Mutating a nanobody against YsnE

The target was the putative N-acetyltransferase YsnE: MSITIALEPPRQEGVLRLLDMSDTYAQSLYPPESNHLVEVSTLEKPTVNFFVARNDSAIVGCCALVEVGDGTAEIKRMFVDPAARGLKVASKLMNALEAAAAEKKLRAVRLETGIYQPEAIALYRKYGYVEIEPFGGYLPDPLSLFMEKRLS

The binder was a nanobody, numbered here sequentially along its chain, and it started as: QVQLQESGGGLVQAGGSLRLSCAASGNINSNSYMGWYRQAPGKEREFVASISSGGRPYYADSVKGRFTISRDNAKNTVYLQMNSLKPEDTAVYYCAVIQPISPPFFRYKAYWGQGTQVTVSS

Structure prediction before any mutation:
Amino acid sequence: MSITIALEPPRQEGVLRLLDMSDTYAQSLYPPESNHLVEVSTLEKPTVNFFVARNDSAIVGCCALVEVGDGTAEIKRMFVDPAARGLKVASKLMNALEAAAAEKKLRAVRLETGIYQPEAIALYRKYGYVEIEPFGGYLPDPLSLFMEKRLS
Amino acid sequence: QVQLQESGGGLVQAGGSLRLSCAASGNINSNSYMGWYRQAPGKEREFVASISSGGRPYYADSVKGRFTISRDNAKNTVYLQMNSLKPEDTAVYYCAVIQPISPPFFRYKAYWGQGTQVTVSS
């Protein structure tokens, strides 16, 4: 068995590598007002469940389930090392994230993603997420897609 | 298209050193990452080290402190200095270029060399 998912601290070199790759390209694609980047210090808060995917010892993917406090949570920072494609890392991360959401009895899980992210959008649709209007503090943005999966 | 050519692999005794090189040709983006992955028999290919075009390196925990990655952007060449080699470092080492493709879509592609064998005897 080569791919494992666990809750881990986000401030690790392997995670910072993935966030750097994710941020660098996102900043080249979207204007600053359309980028909804979450700093590492925010990911360290107690309301954040940070998942790390490892291939043996090497970190190859991550995501966060960020609890809002109203019975919902948001998916943030989903990213997989492009070199680890074909190992189902993103699906394994989603499985762990959704298992945690169910254990916490959350009513819904939501996300924002850029419209230029067709692989991410396809993954979320496969997992039963449907398009919704902007939520929380998000404003309408033609470059953003907002999605939700109701758990109850 | 990106083409990659590795060199510098071989047989070395534990505690020894090797230096790997990889020359890349083709379109190398200014936001590319160059790096090294390795594959031991019966295992998946695993991350070893990478370096951004700006020169920021990243290392797997298993090699940190022993391996040093560097990059010459003028030559599109990445290097891996491997010191204090252990038998568990035995693997085929693959050079990689990872860069965005198909703008404006957020999509990366990994380009791979043919691999070079590193064997560390005890």

The site ran along a helical stretch of the target from E13 to L29, beside loops carrying F79, P82, A83 and Y116. The binder's CDR1 and CDR2 loops met the helical stretch around target D20, its CDR3 loop lay across target Y25 and Y116, and its framework touched target R17 and A83. Every structure and outcome here is a computed prediction, unverified by experiment. Each variant was made from the best design so far, which we'll call the reference.

We begin with F105P in CDR3, a variant predicted to associate with the target far less readily than the reference. Binder F105 had rested against target Y116 and P118 while its backbone hydrogen-bonded to target Y25. The variant could not be placed reliably. Proline lacks both an aromatic ring and a backbone NH, and this arrangement of the loop may have needed either.

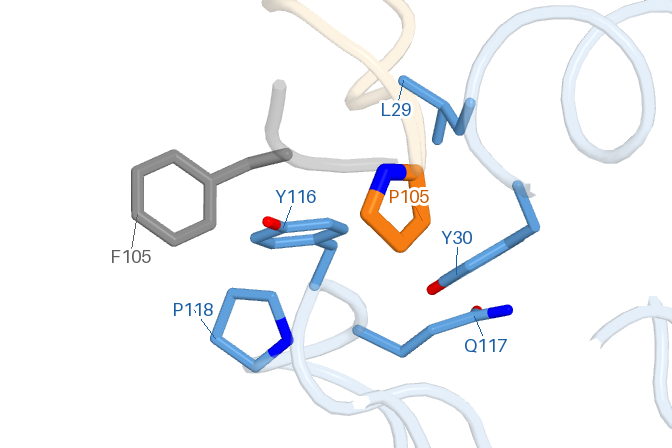
F105P laid onto the earlier pose, with the old side chain gray, the new one orange, and target L29, Y116 and P118 among the blue residues. Each close-up shows one of several predicted models, with close polar atoms joined by dashes; some don't hold up in repeat predictions, and the text doesn't count them.

When the binder took on S50G in CDR2 with F106R and R107L in CDR3, its predicted engagement was severely impaired, and no convincing complex emerged. Binder F106 had nestled among target S22, Y25, L29, F79 and Q117, whereas S50 only grazed target R17 and R107 sat near the like charge of target R85. Putting a charge in the phenylalanine's place was a plausible cause, though it was not tested alone.

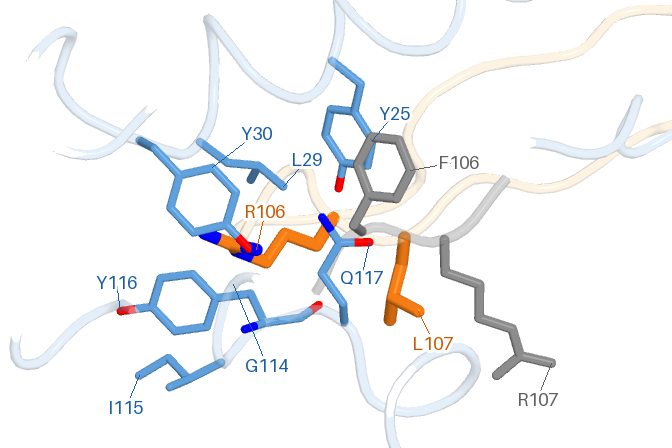
F106R and R107L laid onto the earlier pose, near target Y25, L29 and Y116.

The next variant combined Y58F in CDR2 with P104L and Y108W in CDR3; predicted affinity increased, and it became the reference. Binder F58 still lay against target L16, R17 and D20 but lost the hydrogen bond to D20, which gained a salt bridge from binder R56. Binder L104 gave up the contact with target Y116. The larger ring of W108 kept target M21, Y25, F79 and P82, and a hydrogen bond to the target M21 backbone gave way to one from its own backbone to target R85. Fuller packing may have helped, but the mutations could not be credited separately. CDR3 also settled differently, with binder F106 taking over the former contacts of F105.

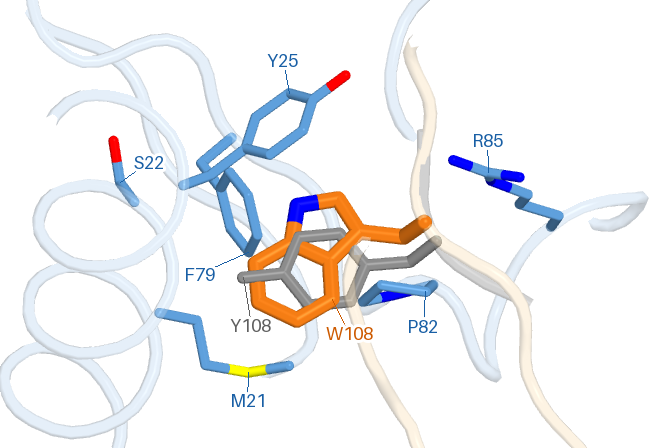
Y108W among target M21, Y25, F79, P82 and R85.

With Y33V in CDR1, S50I in CDR2 and I98Y in CDR3, the binder was predicted to bind far less tightly, and its placement became uncertain. Binder Y33 had hydrogen-bonded to target D20, T24 and the backbone of D20 and M21, which valine's side chain cannot do. Binder I98 had touched target P82 and S50 had skimmed target R17, so larger residues there may also have crowded the interface.

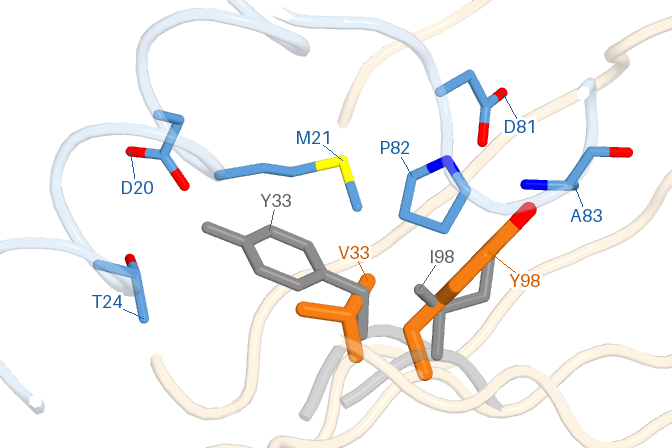
Y33V and I98Y laid onto the earlier pose, near target D20, M21, T24 and P82.

A variant carrying Y33V, S50A and W108N was expected to associate far less readily, and it too lacked a dependable pose. Besides losing the tyrosine, it put a small polar amide where binder W108 had covered target M21, Y25, F79 and P82. Asparagine seemed a poor match for that greasy patch, though its share of the loss was unknown.

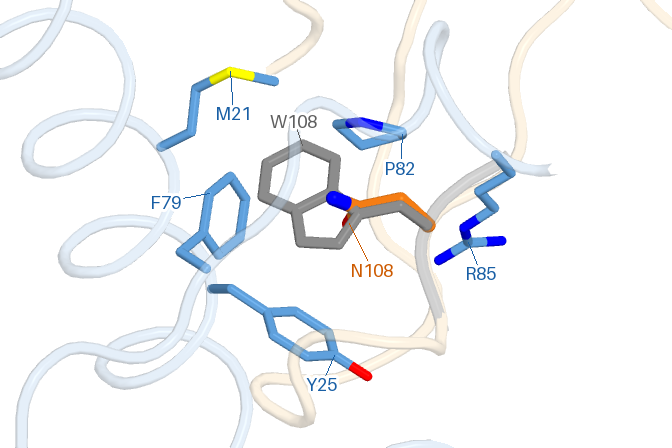
W108N laid onto the earlier pose, beside target M21, Y25, F79 and P82.

Introducing Y33N, Y59A and R107F, one in each CDR, greatly impaired the modelled engagement. Binder N33 still touched target M21 but made none of the tyrosine's hydrogen bonds. Binder F107 leaned on target E119, without the arginine's salt bridge to it or backbone bond to target Y25. Binder A59 kept its backbone bond to target E13, which binder F58 now also touched, so the trouble probably lay at 33 or 107.

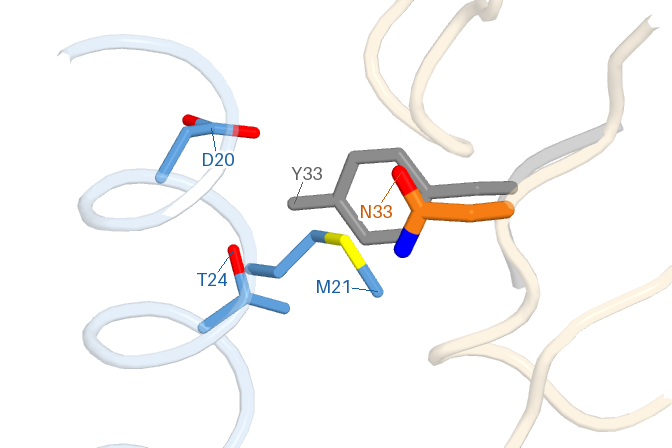
Y33N beside target D20, M21 and T24.

Then came N31Y in CDR1; computed affinity roughly matched the reference, and the mutation was not kept. Binder N31 had touched target T24, and the tyrosine reached target S28 as well. Covering more of the helix here apparently added little.

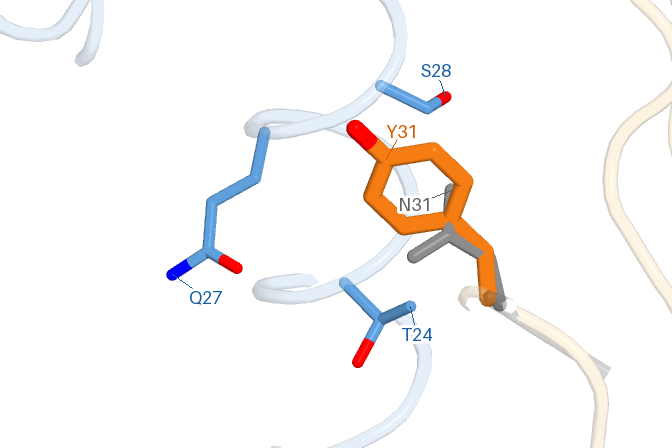
N31Y near target T24, Q27 and S28.

With N29P in CDR1 and F106G and R107G in CDR3, the modelled binder held the target much less tightly. Binder position 29 made no lasting contact either way. Binder F106 had packed against target Y116 and P118, R107 had paired with target E119, and both had backbone bonds to target Y25. The glycines merely brushed the surface. Binder P103 picked up target Y116, and target T24 passed from binder N31 to W108, suggesting that a looser loop had rearranged.

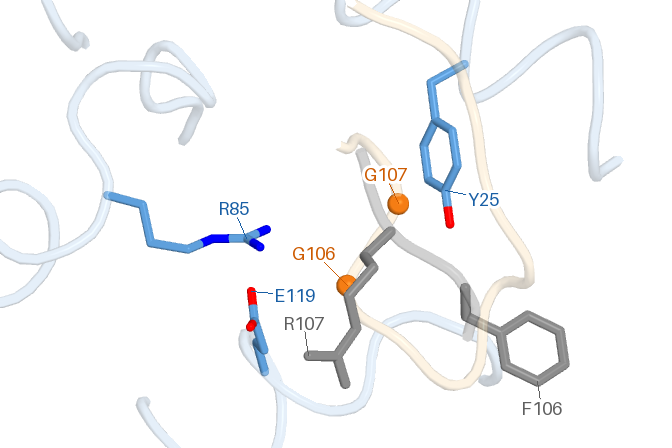
F106G and R107G near target Y25, R85 and E119, with the old binder laid onto the new pose.

The variant with F58Y, F105L and F106P was predicted to associate less readily than the reference. Restoring binder Y58 restored its hydrogen bond to target D20, while the salt bridge from binder R56 disappeared, as though they competed for that carboxylate. Binder position 105 lost a faint contact with target P118. Binder P106 kept the backbone bond to target Y25 and touched Y25, L29 and Y116, but no longer P118. Either region could have accounted for the decline.

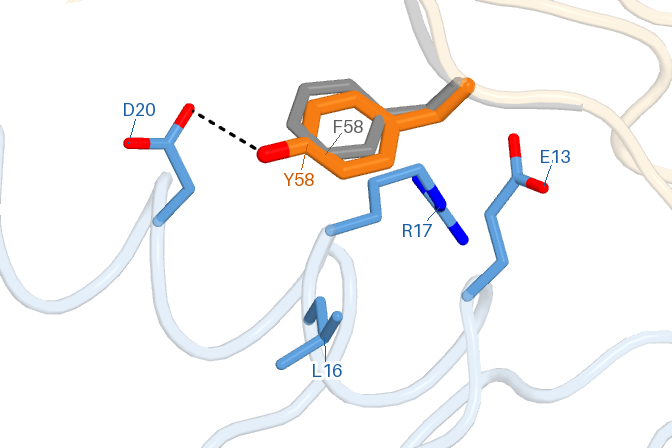
F58Y beside target E13, L16, R17 and D20.

When the binder took on F58L alone, its expected engagement was sharply impaired. The phenylalanine had lain across target L16, R17 and D20, and with leucine no trustworthy pose was found. Since leucine is also hydrophobic, the inference was that this part of the helix needed a broad, flat ring.

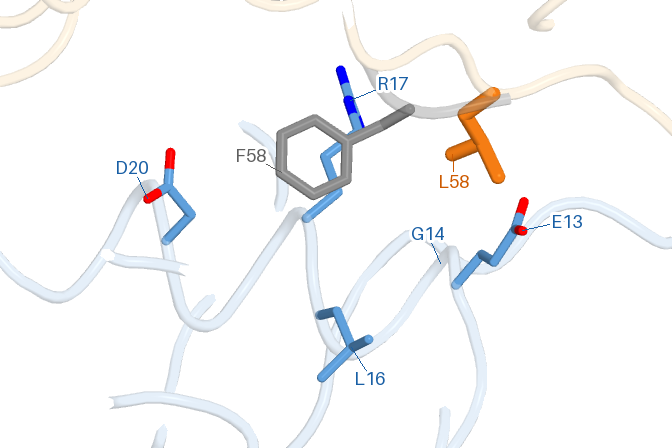
F58L near target L16, R17 and D20.

Next was S52K in CDR2; predicted affinity was about level, and the reference stayed. The serine had scarcely reached target D20, whereas the lysine touched and hydrogen-bonded to target T24. Meanwhile binder R56 switched its salt bridge from target D20 to E13, and binder K64 stopped packing against that glutamate. The gains and losses may have cancelled.

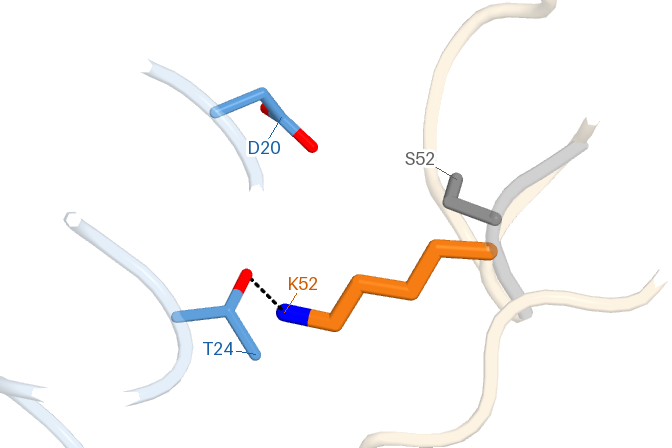
S52K beside target D20 and T24.

With A110V in CDR3, the binder was predicted to bind more tightly, and this became the reference. The alanine had made no consistent contact, but valine reached target P82 and A83. Its branched side chain probably filled a small gap against that nonpolar stretch of loop. A salt bridge also appeared between binder framework K43 and target D56.

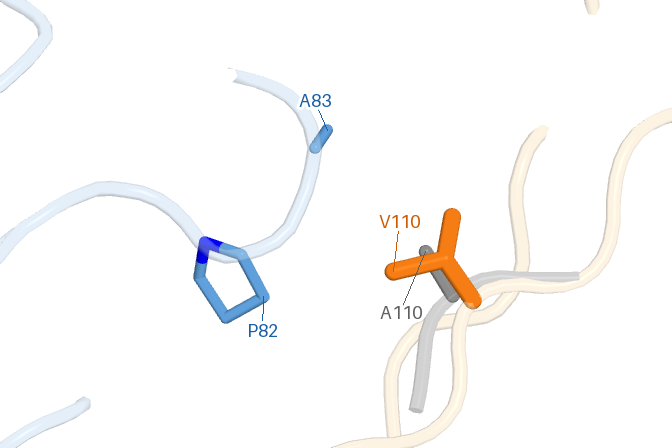
A110V next to target P82 and A83.

The R107G variant was computed to associate about as readily as the reference and was set aside. Binder G107 kept the backbone bond to target Y25, although the salt bridge to target E119 went, as did the bond from binder F106 to target Y25. The arginine side chain therefore seemed dispensable.

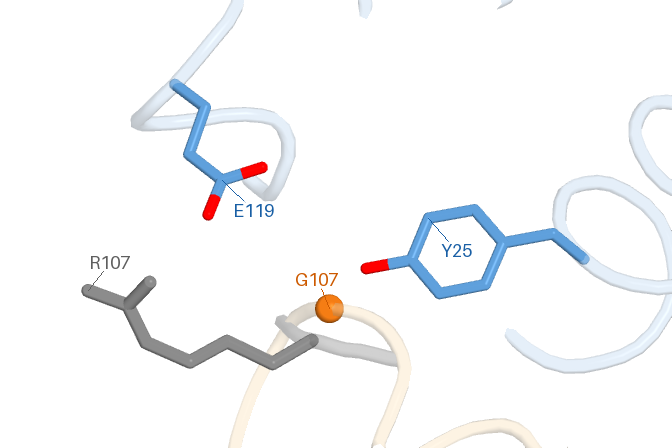
R107G near target Y25 and E119.

When the binder took on F105P, F106Y and R107G together, its predicted engagement was enhanced, and all were carried into a new reference. Binder Y106 packed against target L29 and P118 as well as Y116, giving up its backbone bond to target Y25, while G107 retained its own. Binder position 105 had no stable contact before or after, which may explain why the proline that was so costly earlier was now tolerated. As R107G alone had been neutral, the gain probably involved the tyrosine, the proline or the combination.

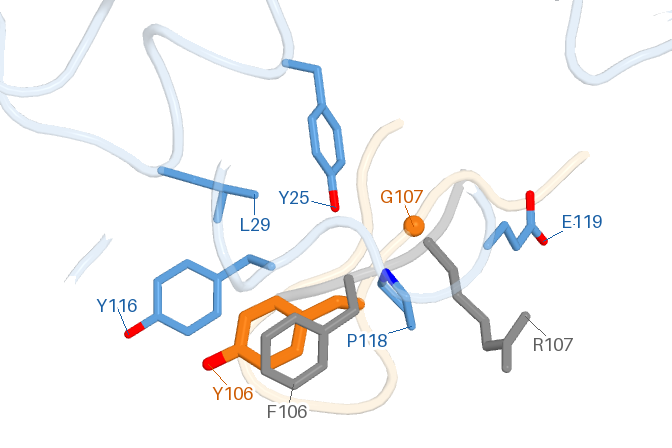
F106Y and R107G among target Y25, L29, Y116, P118 and E119.

Another variant carried Y33R; computed affinity decreased relative to the reference. The arginine still lay against target D20 and M21 and formed a salt bridge with D20, but it lost the tyrosine's hydrogen bonds and its contact with target T24. A complementary charge apparently could not replace that close fit.

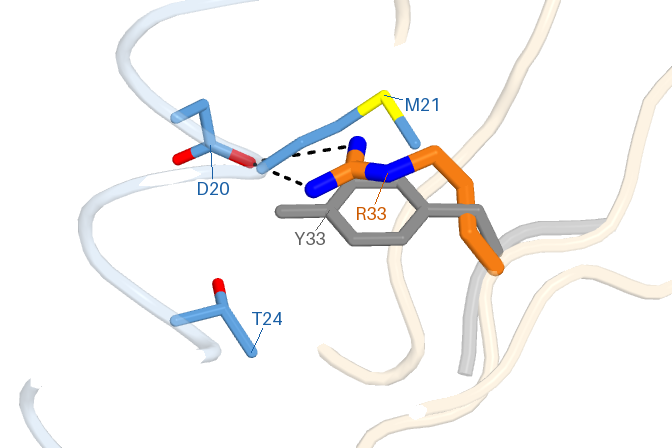
Y33R beside target D20, M21 and T24.

With Y33M, R56W in CDR2 and Y106D, the binder was expected to bind far less tightly. Binder M33 retained only target M21, and W56 lost the salt bridge to target D20 without finding another partner. Binder D106 abandoned the packing against target L29 and Y116 and hovered by R85, P118 and E119, while binder G107 lost its bond to target Y25. Each mutation removed an interaction, so none could be singled out.

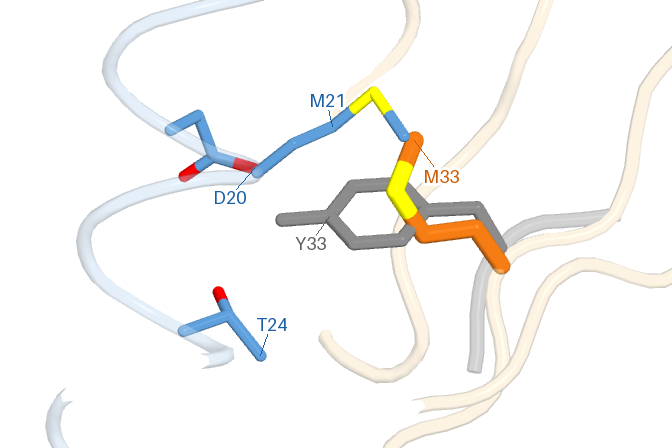
Y33M beside target D20, M21 and T24.

The best design overall carried Y58F, P104L, F105P, F106Y, R107G, Y108W and A110V. It was predicted to be far better than the start, with a confidently modelled interface. Its sequence was: QVQLQESGGGLVQAGGSLRLSCAASGNINSNSYMGWYRQAPGKEREFVASISSGGRPFYADSVKGRFTISRDNAKNTVYLQMNSLKPEDTAVYYCAVIQPISPLPYGWKVYWGQGTQVTVSS

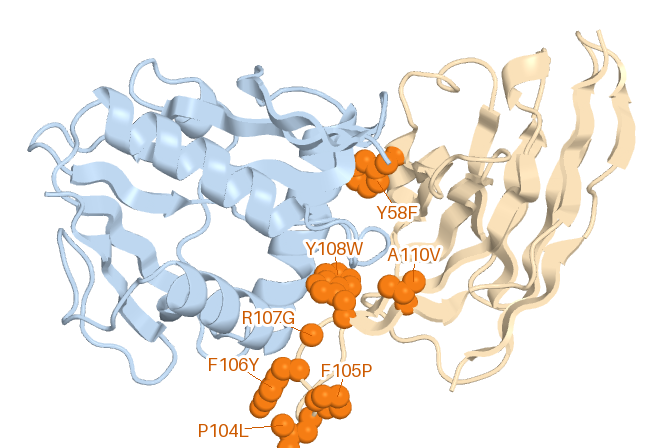
The whole final complex, with the target pale blue, the binder pale orange and the side chains that differ from the start as orange spheres.

So what did this target want from a binder? Along the helix, the predictions favored a tyrosine at binder position 33, packing and hydrogen-bonding around target D20, M21 and T24. They also favored an aromatic ring at binder position 58 over target L16, R17 and D20, with phenylalanine in the best design and binder R56 pairing with the aspartate. Binder Y59 and K64 held target E13, while framework Y37, F47 and W112 supplied contacts that were never tested by mutation.

In CDR3, the predictions favored an aromatic residue at 106 against target L29, Y116 and P118, a large aromatic at 108 over target M21, Y25, F79 and P82, and a compact hydrophobic residue at 110 against target P82 and A83. That valine was the only gain traced to a single mutation. At binder position 107, the backbone bond to target Y25 seemed to matter more than the charge, and extra contacts from positions 31 and 52 brought no clear benefit.

The predictions argued against replacing binder Y33, removing the ring at 58, or putting proline at 105 while that residue was still gripping the target. With less certainty, because the mutations came in groups, they also disfavored a charge or glycine at binder position 106 and a small polar side chain at 108.